Design review of a minibinder against an Elizabethkingia DUF695 domain-containing protein

The site on this DUF695 domain-containing protein from Elizabethkingia posed a mixed chemical problem. An exposed strand offered backbone groups for hydrogen bonding, but its side chains mingled acids with hydrophobic residues, and the helix beside it was likewise part polar and part greasy. A binder had to cover the nonpolar surface without leaving buried polar groups unpartnered. All structures and binding outcomes described here were computed, and none was measured.

Target sequence: MSNWFNYRFNDEDGNVVFLRGQDDLDKYISSGEYSQRLEIAYRFKGNEKTMLPDETTLGRMDNLEHKFEKEFAREGKAVLALSFTGKNRRVWYVYTSDVHSAIVAINMAANVETELDIIHDTDENWTFYKNFHSKK

Starting binder, 74 residues: MTDAELLDELADLLERLEDADPDDEGWPDEIVVYVNAGGSLPPIRFIIKRDNELPMIPIRAAIEVVRRRRAARR

Predicted starting complex, target first:
């Protein structure tokens, strides 16, 4: 059972962003095998002032996130590390040992009305994740 | 130019994106591969940043999505 941490913060423009992240990922980090990072963004039209999602949008994103985790667990080659919500988008950060397998899992999880943007980068040391994990 | 030669040129261009001069307005900051199959499946945009050290990875991922969606249609 993994623990999750949560932060609420403002970005450089003052927009509220909520972060969820997994604790207890040291085995993935230390293995050296999960060096590829995927940023997966789902855009929504949030509240005009706050840019936060309504309940219906939250439900859709939470359901999709659950499907990602289920597919990643089945394949055993990817782990969902961070989940950001705000600024009219939900952004997931996934570390994987095999981008091909992770993308197949994402494709299988995605259906109906979800346009996804995917950015790949190499992050061997998990620097991006570490910037948020145990921030103090 | 054959298809193989074109793919080799594309791969070379993508692998050199990181080496592009940051002030060179002739080089793209990103390349977008838009997989839109139509119908009921959602589109996926693969965004390949100029500083990506392994740009062929997202290209191959996009091709795999196309292959999988074609197989599912029958």
């Amino acid at each position: 059972m993994s623990n999750w941490f949560n932060y609420r913060f403002n970005d450089e423009d003052g927009n509220v962003v909520f972060l969820r992240g997994q604790d207890d990922l040291d085995k993935y980090i230390s293995s050296g095998e999960y060096s590829q990072r995927l940023e997966i963004a789902y855009r929504f039209k949030g509240n005009e002032k706050t840019m936060l999602p309504d309940e219906t949008t939250l439900g859709r994103m939470d359901n999709l996130e659950h499907k990602f985790e289920k597919e990643f667990a089945r394949e055993g080659k990817a782990v969902l590390a961070l989940s950001f919500t705000g600024k009219n988008r939900r952004v997931w950060y996934v570390y994987t040992s095999d981008v091909h397998s992770a993308i197949v899992a994402i494709n299988m999880a995605a259906n109906v009305e979800t346009e996804l943007d995917i950015i790949h980068d190499t992050d061997e040391n998990w620097t991006f994740y570490k910037n948020f994990h145990s921030k103090k | 130019m054959t298809d193989a030669e074109l793919l080799d040129e594309l791969a070379d261009l993508l692998e050199r994106l990181e080496d592009a001069d940051p002030d060179d307005e002739g080089w793209p900051d990103e390349i977008v591969v838009y997989v839109n199959a139509g119908g009921s499946l959602p589109p996926i945009r693969f965004i390949i940043k100029r500083d990506n050290e392994l740009p062929m990875i997202p290209i191959r991922a996009a091709i795999e999505v196309v292959r999988r969606r074609r197989a599912a249609r029958r």

In the starting model, the binder's second strand paired with the target backbone at L116 and I118, while its second helix lay against the target helix from V99 to N107. Each candidate carried a mutation made on the best design so far, called the parent.

1. The variant with P to L at position 58 was compared with the parent, and its predicted binding was judged worse. The proline, in the binder's second helix, had rested against target H120. With leucine the binder could not be placed reliably, so there were no new contacts to explain the loss.

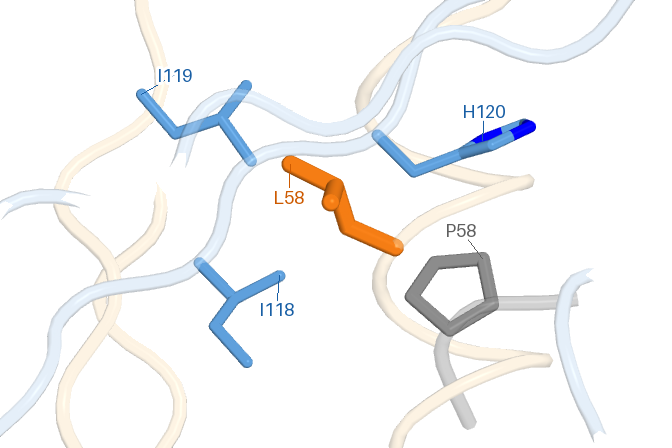
P to L at position 58, laid onto the parent's pose, with the old side chain gray, the new one orange and target I118, I119 and H120 blue. Throughout, dashed lines are the polar contacts of just the one model drawn; the text goes by what most predictions agree on, which may be fewer bonds.

2. R to K at position 69 — predicted call: worse. This arginine in the second helix had hydrogen bonded to target N107, and the lysine candidate had no dependable docked arrangement. Lysine kept the charge, so the reach or bonding geometry of arginine may have been what mattered.

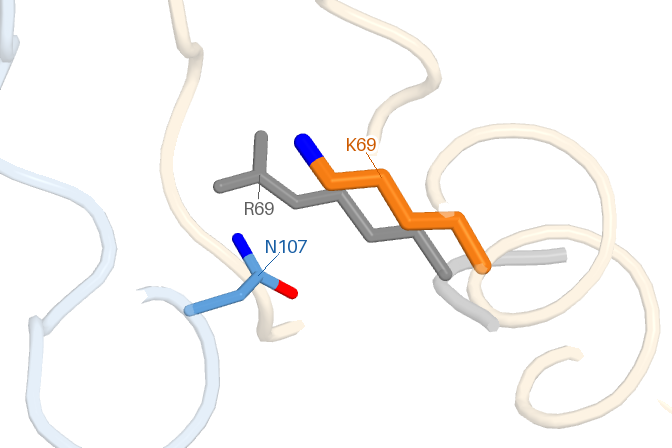
R to K at position 69, beside target N107.

3. The model said P to M at position 42 weakened the interface. The loop proline had nestled against target A110, N111 and T114, whereas the methionine candidate's placement was uncertain. Trading a rigid ring for a long, flexible chain may have loosened the approach to the binder's pairing strand.

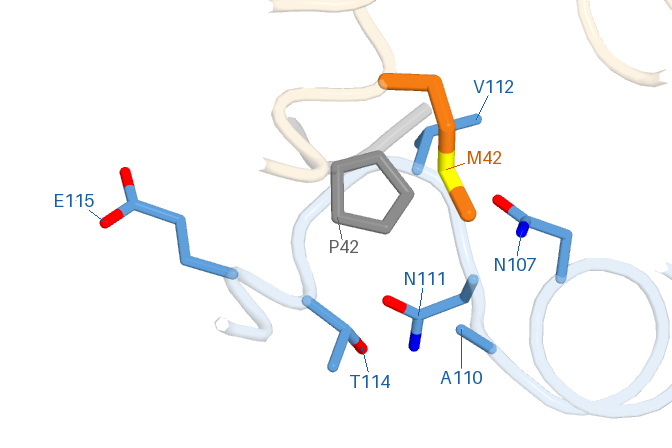
P to M at position 42, with target residues including A110, N111 and T114.

4. With I to M at position 47, predicted binding was judged worse than the parent's. This strand isoleucine had touched target D117 and I119 while its backbone bonded to I118. No trustworthy complex emerged with methionine, which lacks the branching near the backbone that tends to favor strands.

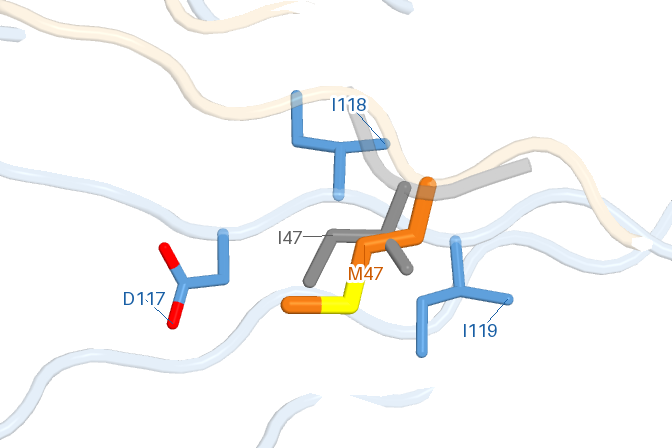
I to M at position 47, opposite target D117, I118 and I119.

5. N to L at position 52 — computed call: worse. The loop asparagine had hydrogen bonded to target H120, including its backbone. Leucine is similar in size but its side chain cannot form such bonds, which may be why the model found no convincing placement.

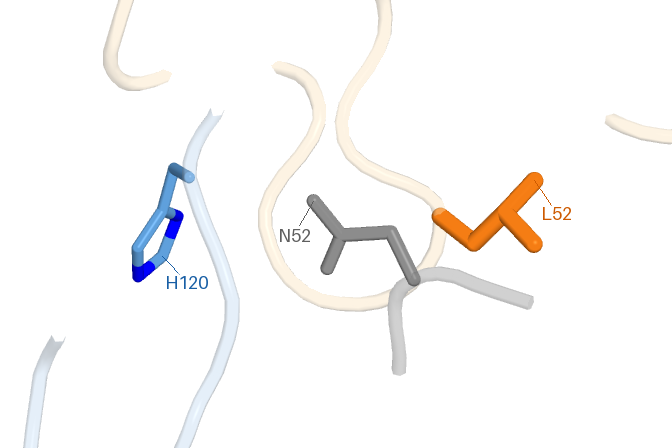
N to L at position 52, near target H120.

6. According to the model, R to A at position 45 weakened the interface. The strand arginine had formed a salt bridge with target D117, despite the like charge of target R43 nearby, and its backbone had paired with target L116 and I118. Alanine left the binding mode unresolved, plausibly because it offered the acid no partner.

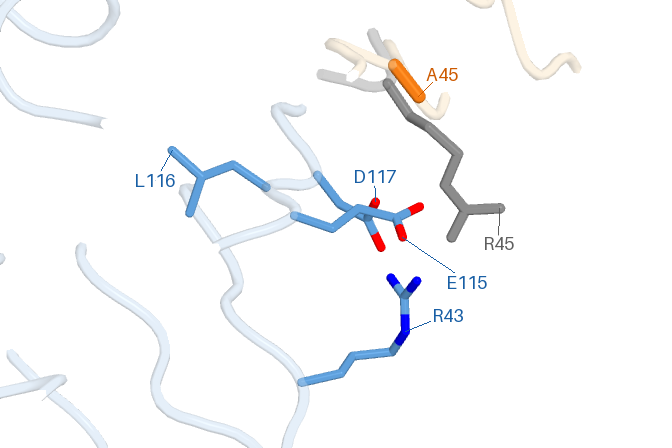
R to A at position 45, laid onto the parent's pose, with target R43, E115, L116 and D117.

7. The candidate with P to G at position 43 was weighed against the parent, and its predicted binding was better. Proline had leaned on target E115 and made a backbone hydrogen bond to L116. Glycine gave up the former contact, kept the bond and added another to target T114, probably because it has the backbone NH that proline lacks. Binder Y34 also gained a hydrogen bond to target E115, and binder S40 a backbone bond to target V112. This candidate became the parent.

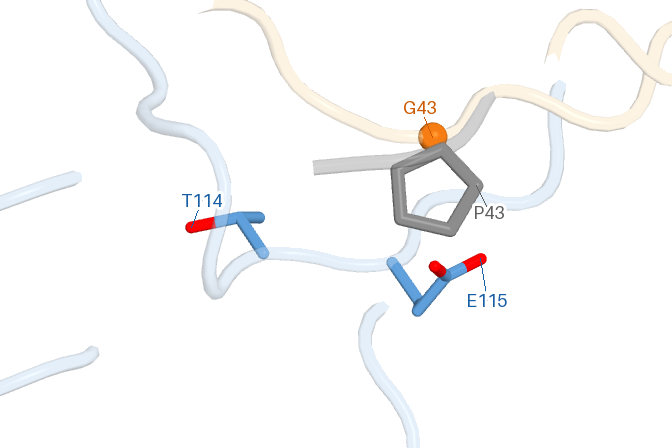
P to G at position 43, alongside target T114 and E115.

8. L to Q at position 54 — predicted call: better. The loop leucine had only grazed target Q36, H120 and T122, whereas glutamine hydrogen bonded to T122. An amide seemed to suit this polar patch better than a loosely placed hydrocarbon, and the mutation was carried forward with G43.

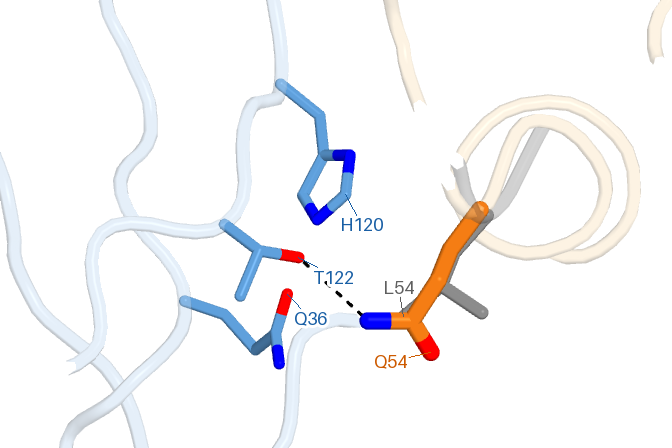
L to Q at position 54, among target Q36, H120 and T122.

9. The model indicated that P to N at position 58 greatly weakened the interface. The proline had lain against target H120, but with asparagine no reliable complex was obtained. A polar amide may have been a poor substitute for a nonpolar surface next to the histidine ring.

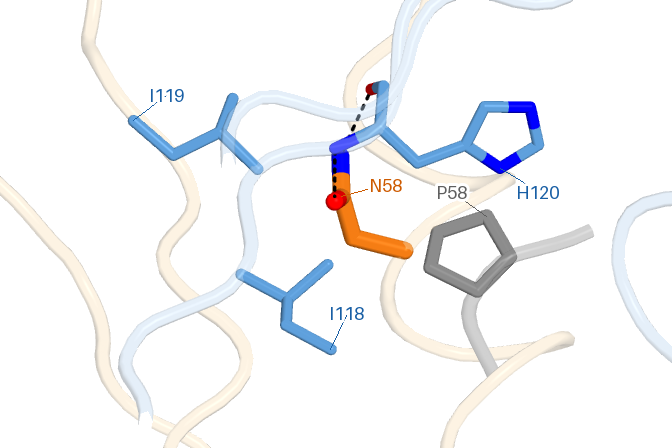
P to N at position 58, with target I118, I119 and H120.

10. Set against the parent, N to Y at position 52 was predicted to bind far worse. Asparagine's hydrogen bonding to target H120 gave way to an uncertain placement of the whole binder. Together with the leucine result, this suggested that the loop needed a compact polar group, which tyrosine's bulky ring and distant hydroxyl could not imitate.

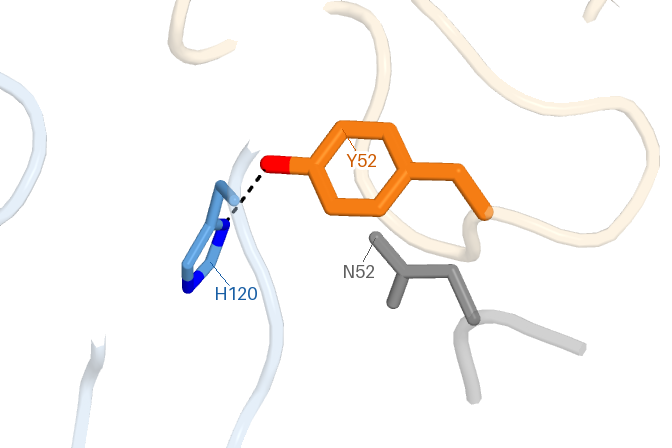
N to Y at position 52, beside target H120.

11. P to L at position 58, now on the parent carrying G43 and Q54 — modelled call: about the same. Leucine touched target H120 as proline had, and binder A61 gained contact with target I103. The same mutation had hurt the starting design, so the improved parent was perhaps better able to accommodate another nonpolar residue here. Proline was retained.

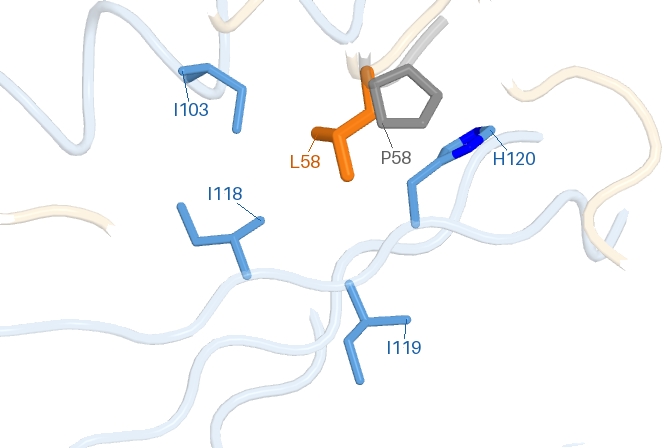
P to L at position 58, with target I103, I118, I119 and H120.

12. The model said I to V at position 44 weakened the interface. Either strand residue contacted target I118, and in the valine candidate binder F46 reached it too. The contacts did not explain the decline, though the smaller valine may have filled the space less snugly.

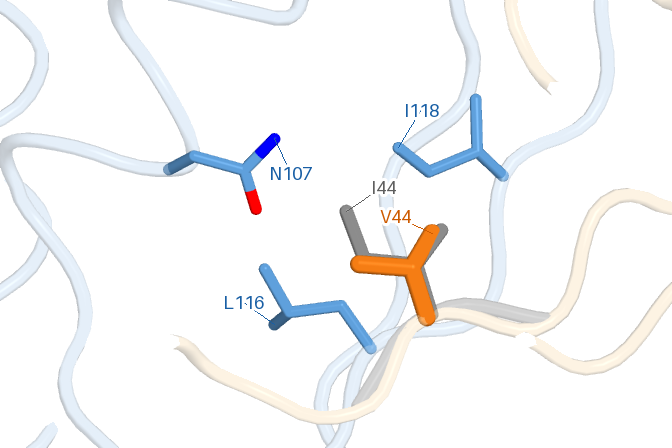
I to V at position 44, facing target N107, L116 and I118.

13. The variant with R to Q at position 45 was assessed, and its predicted binding was far worse than the parent's. Glutamine preserved the backbone pairing and still touched target D117, but a hydrogen bond replaced the salt bridge. Removing the like charge near target R43 did not compensate, nor did new contacts from binder F46 and E64 to target I118 and H100, respectively. The charge pair therefore appeared important.

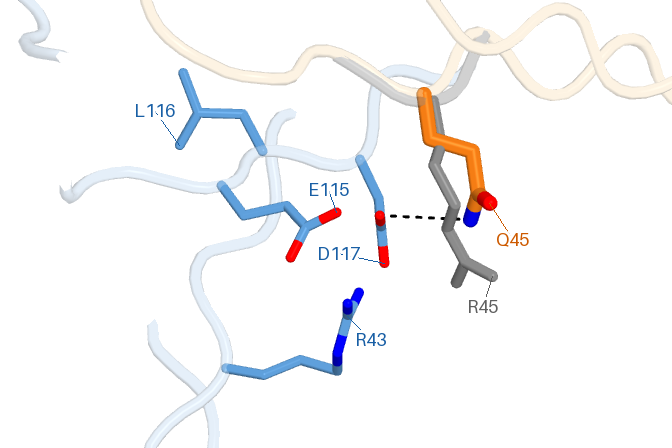
R to Q at position 45, with target R43, E115, L116 and D117.

14. E to H at position 64 — predicted call: worse. Histidine sat against target H100, as the helix glutamate had. The losses lay elsewhere: binder I47 parted from target D117, binder K49 from target I119, and binder R68 from target V104. The ring may have shifted how the binder was seated.

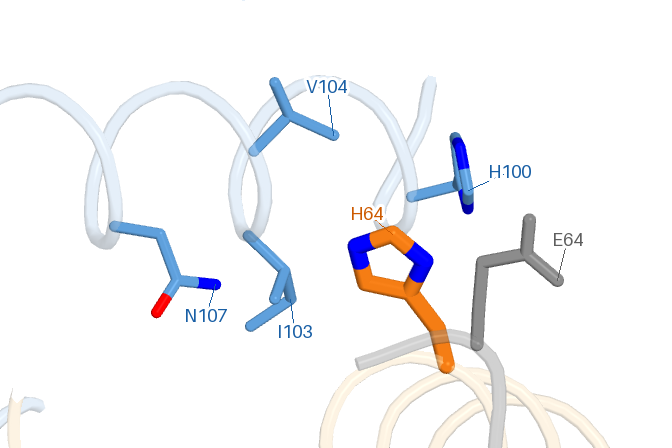
E to H at position 64, opposite target H100, I103, V104 and N107.

15. In the model, L to I at position 41 weakened the interface. The loop leucine had brushed target N107, N111 and V112, while isoleucine made no lasting contact. Binder P42 shifted from target N107 to V112, and binder F46 and A61 gained contacts, but binder A37 left target V112 and binder G43 lost its backbone bond to target T114. Branching closer to the backbone may have distorted the entry to the strand.

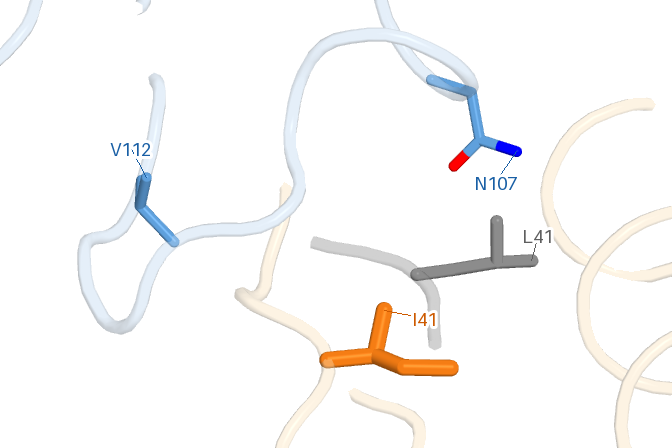
L to I at position 41, near target N107 and V112.

16. With R to K at position 45, computed binding was judged worse than the parent's. Lysine maintained the backbone pairing and lay against target D117, but formed no salt bridge. As with alanine and glutamine, the likeliest cost was the missing guanidinium group, since positive charge alone did not reproduce the interaction.

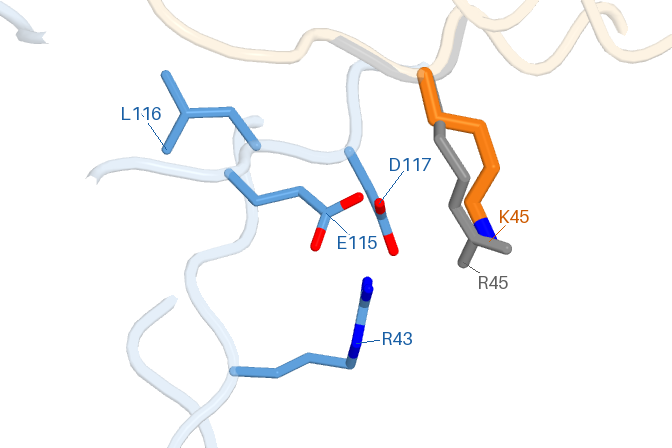
R to K at position 45, with target R43, E115, L116 and D117.

17. I to L at position 47 — computed call: far worse. Leucine kept the backbone bond to target I118 and the contact with I119, but no longer touched D117. Binder K49 and A37 also lost their hold on target I119 and V112, respectively, and gains at binder F46 and R69 did not offset this. Like methionine, leucine pointed to a need for isoleucine's particular shape in this strand.

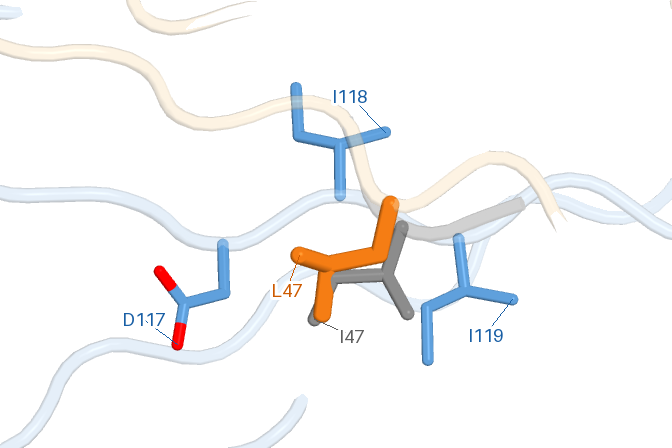
I to L at position 47, opposite target D117, I118 and I119.

18. The model said F to I at position 46 strengthened the interface. Phenylalanine had pressed against target I103, whereas isoleucine only skimmed I103 and I118, so its own contacts did not explain the gain. Binder N36 gained a hydrogen bond to target N107, binder I44 reached that same residue, and binder A61 met target V99, although binder Y34 and A37 let go of target E115 and V112. A smaller, strand-favoring side chain may have let its neighbors settle against the target helix. The mutation was kept.

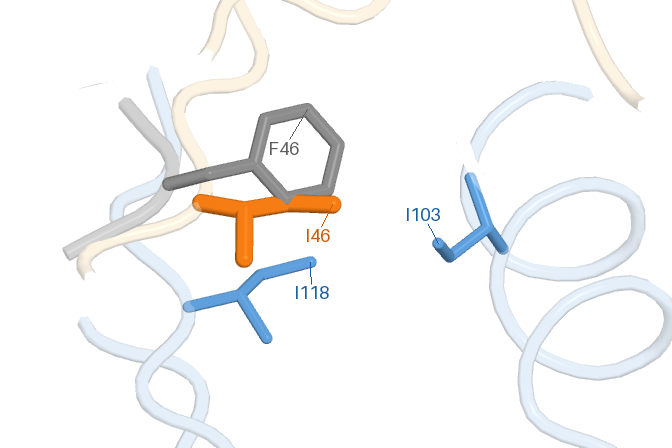
F to I at position 46, with target I103 and I118.

The best design overall combined P to G at position 43, F to I at position 46 and L to Q at position 54. Its predicted binding was far better than the starting design's, and its interface was modelled with confidence.

Final binder: MTDAELLDELADLLERLEDADPDDEGWPDEIVVYVNAGGSLPGIRIIIKRDNEQPMIPIRAAIEVVRRRRAARR

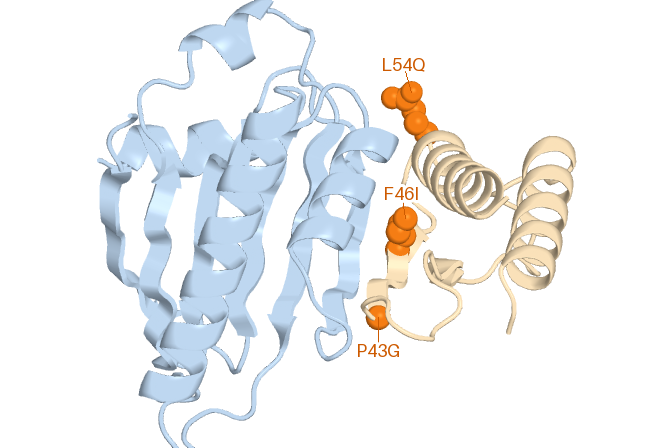
The whole final complex, with the target pale blue, the binder pale orange and the side chains that differ from the start as orange spheres.

The predictions favored a binder strand paired with the target backbone at T114, L116 and I118. Along that strand they preferred glycine to proline at 43, arginine at 45 for target D117, and isoleucine at 44, 46 and 47, with 44 and 47 covering target I118 and I119. In the following loop they favored amides, asparagine at 52 for target H120 and glutamine at 54 for target T122. The binder's second helix covered target V99, H100, I103 and H120, with proline a safe choice at 58 and leucine tolerated only on an improved parent.

The predictions disfavored replacing binder R45, even with lysine, putting hydrophobic or bulky residues at 52, and placing asparagine at 58. They also argued for keeping binder P42, E64 and R69, and against treating aliphatic residues as interchangeable at 41, 44 and 47, where small changes of shape were enough to weaken predicted binding.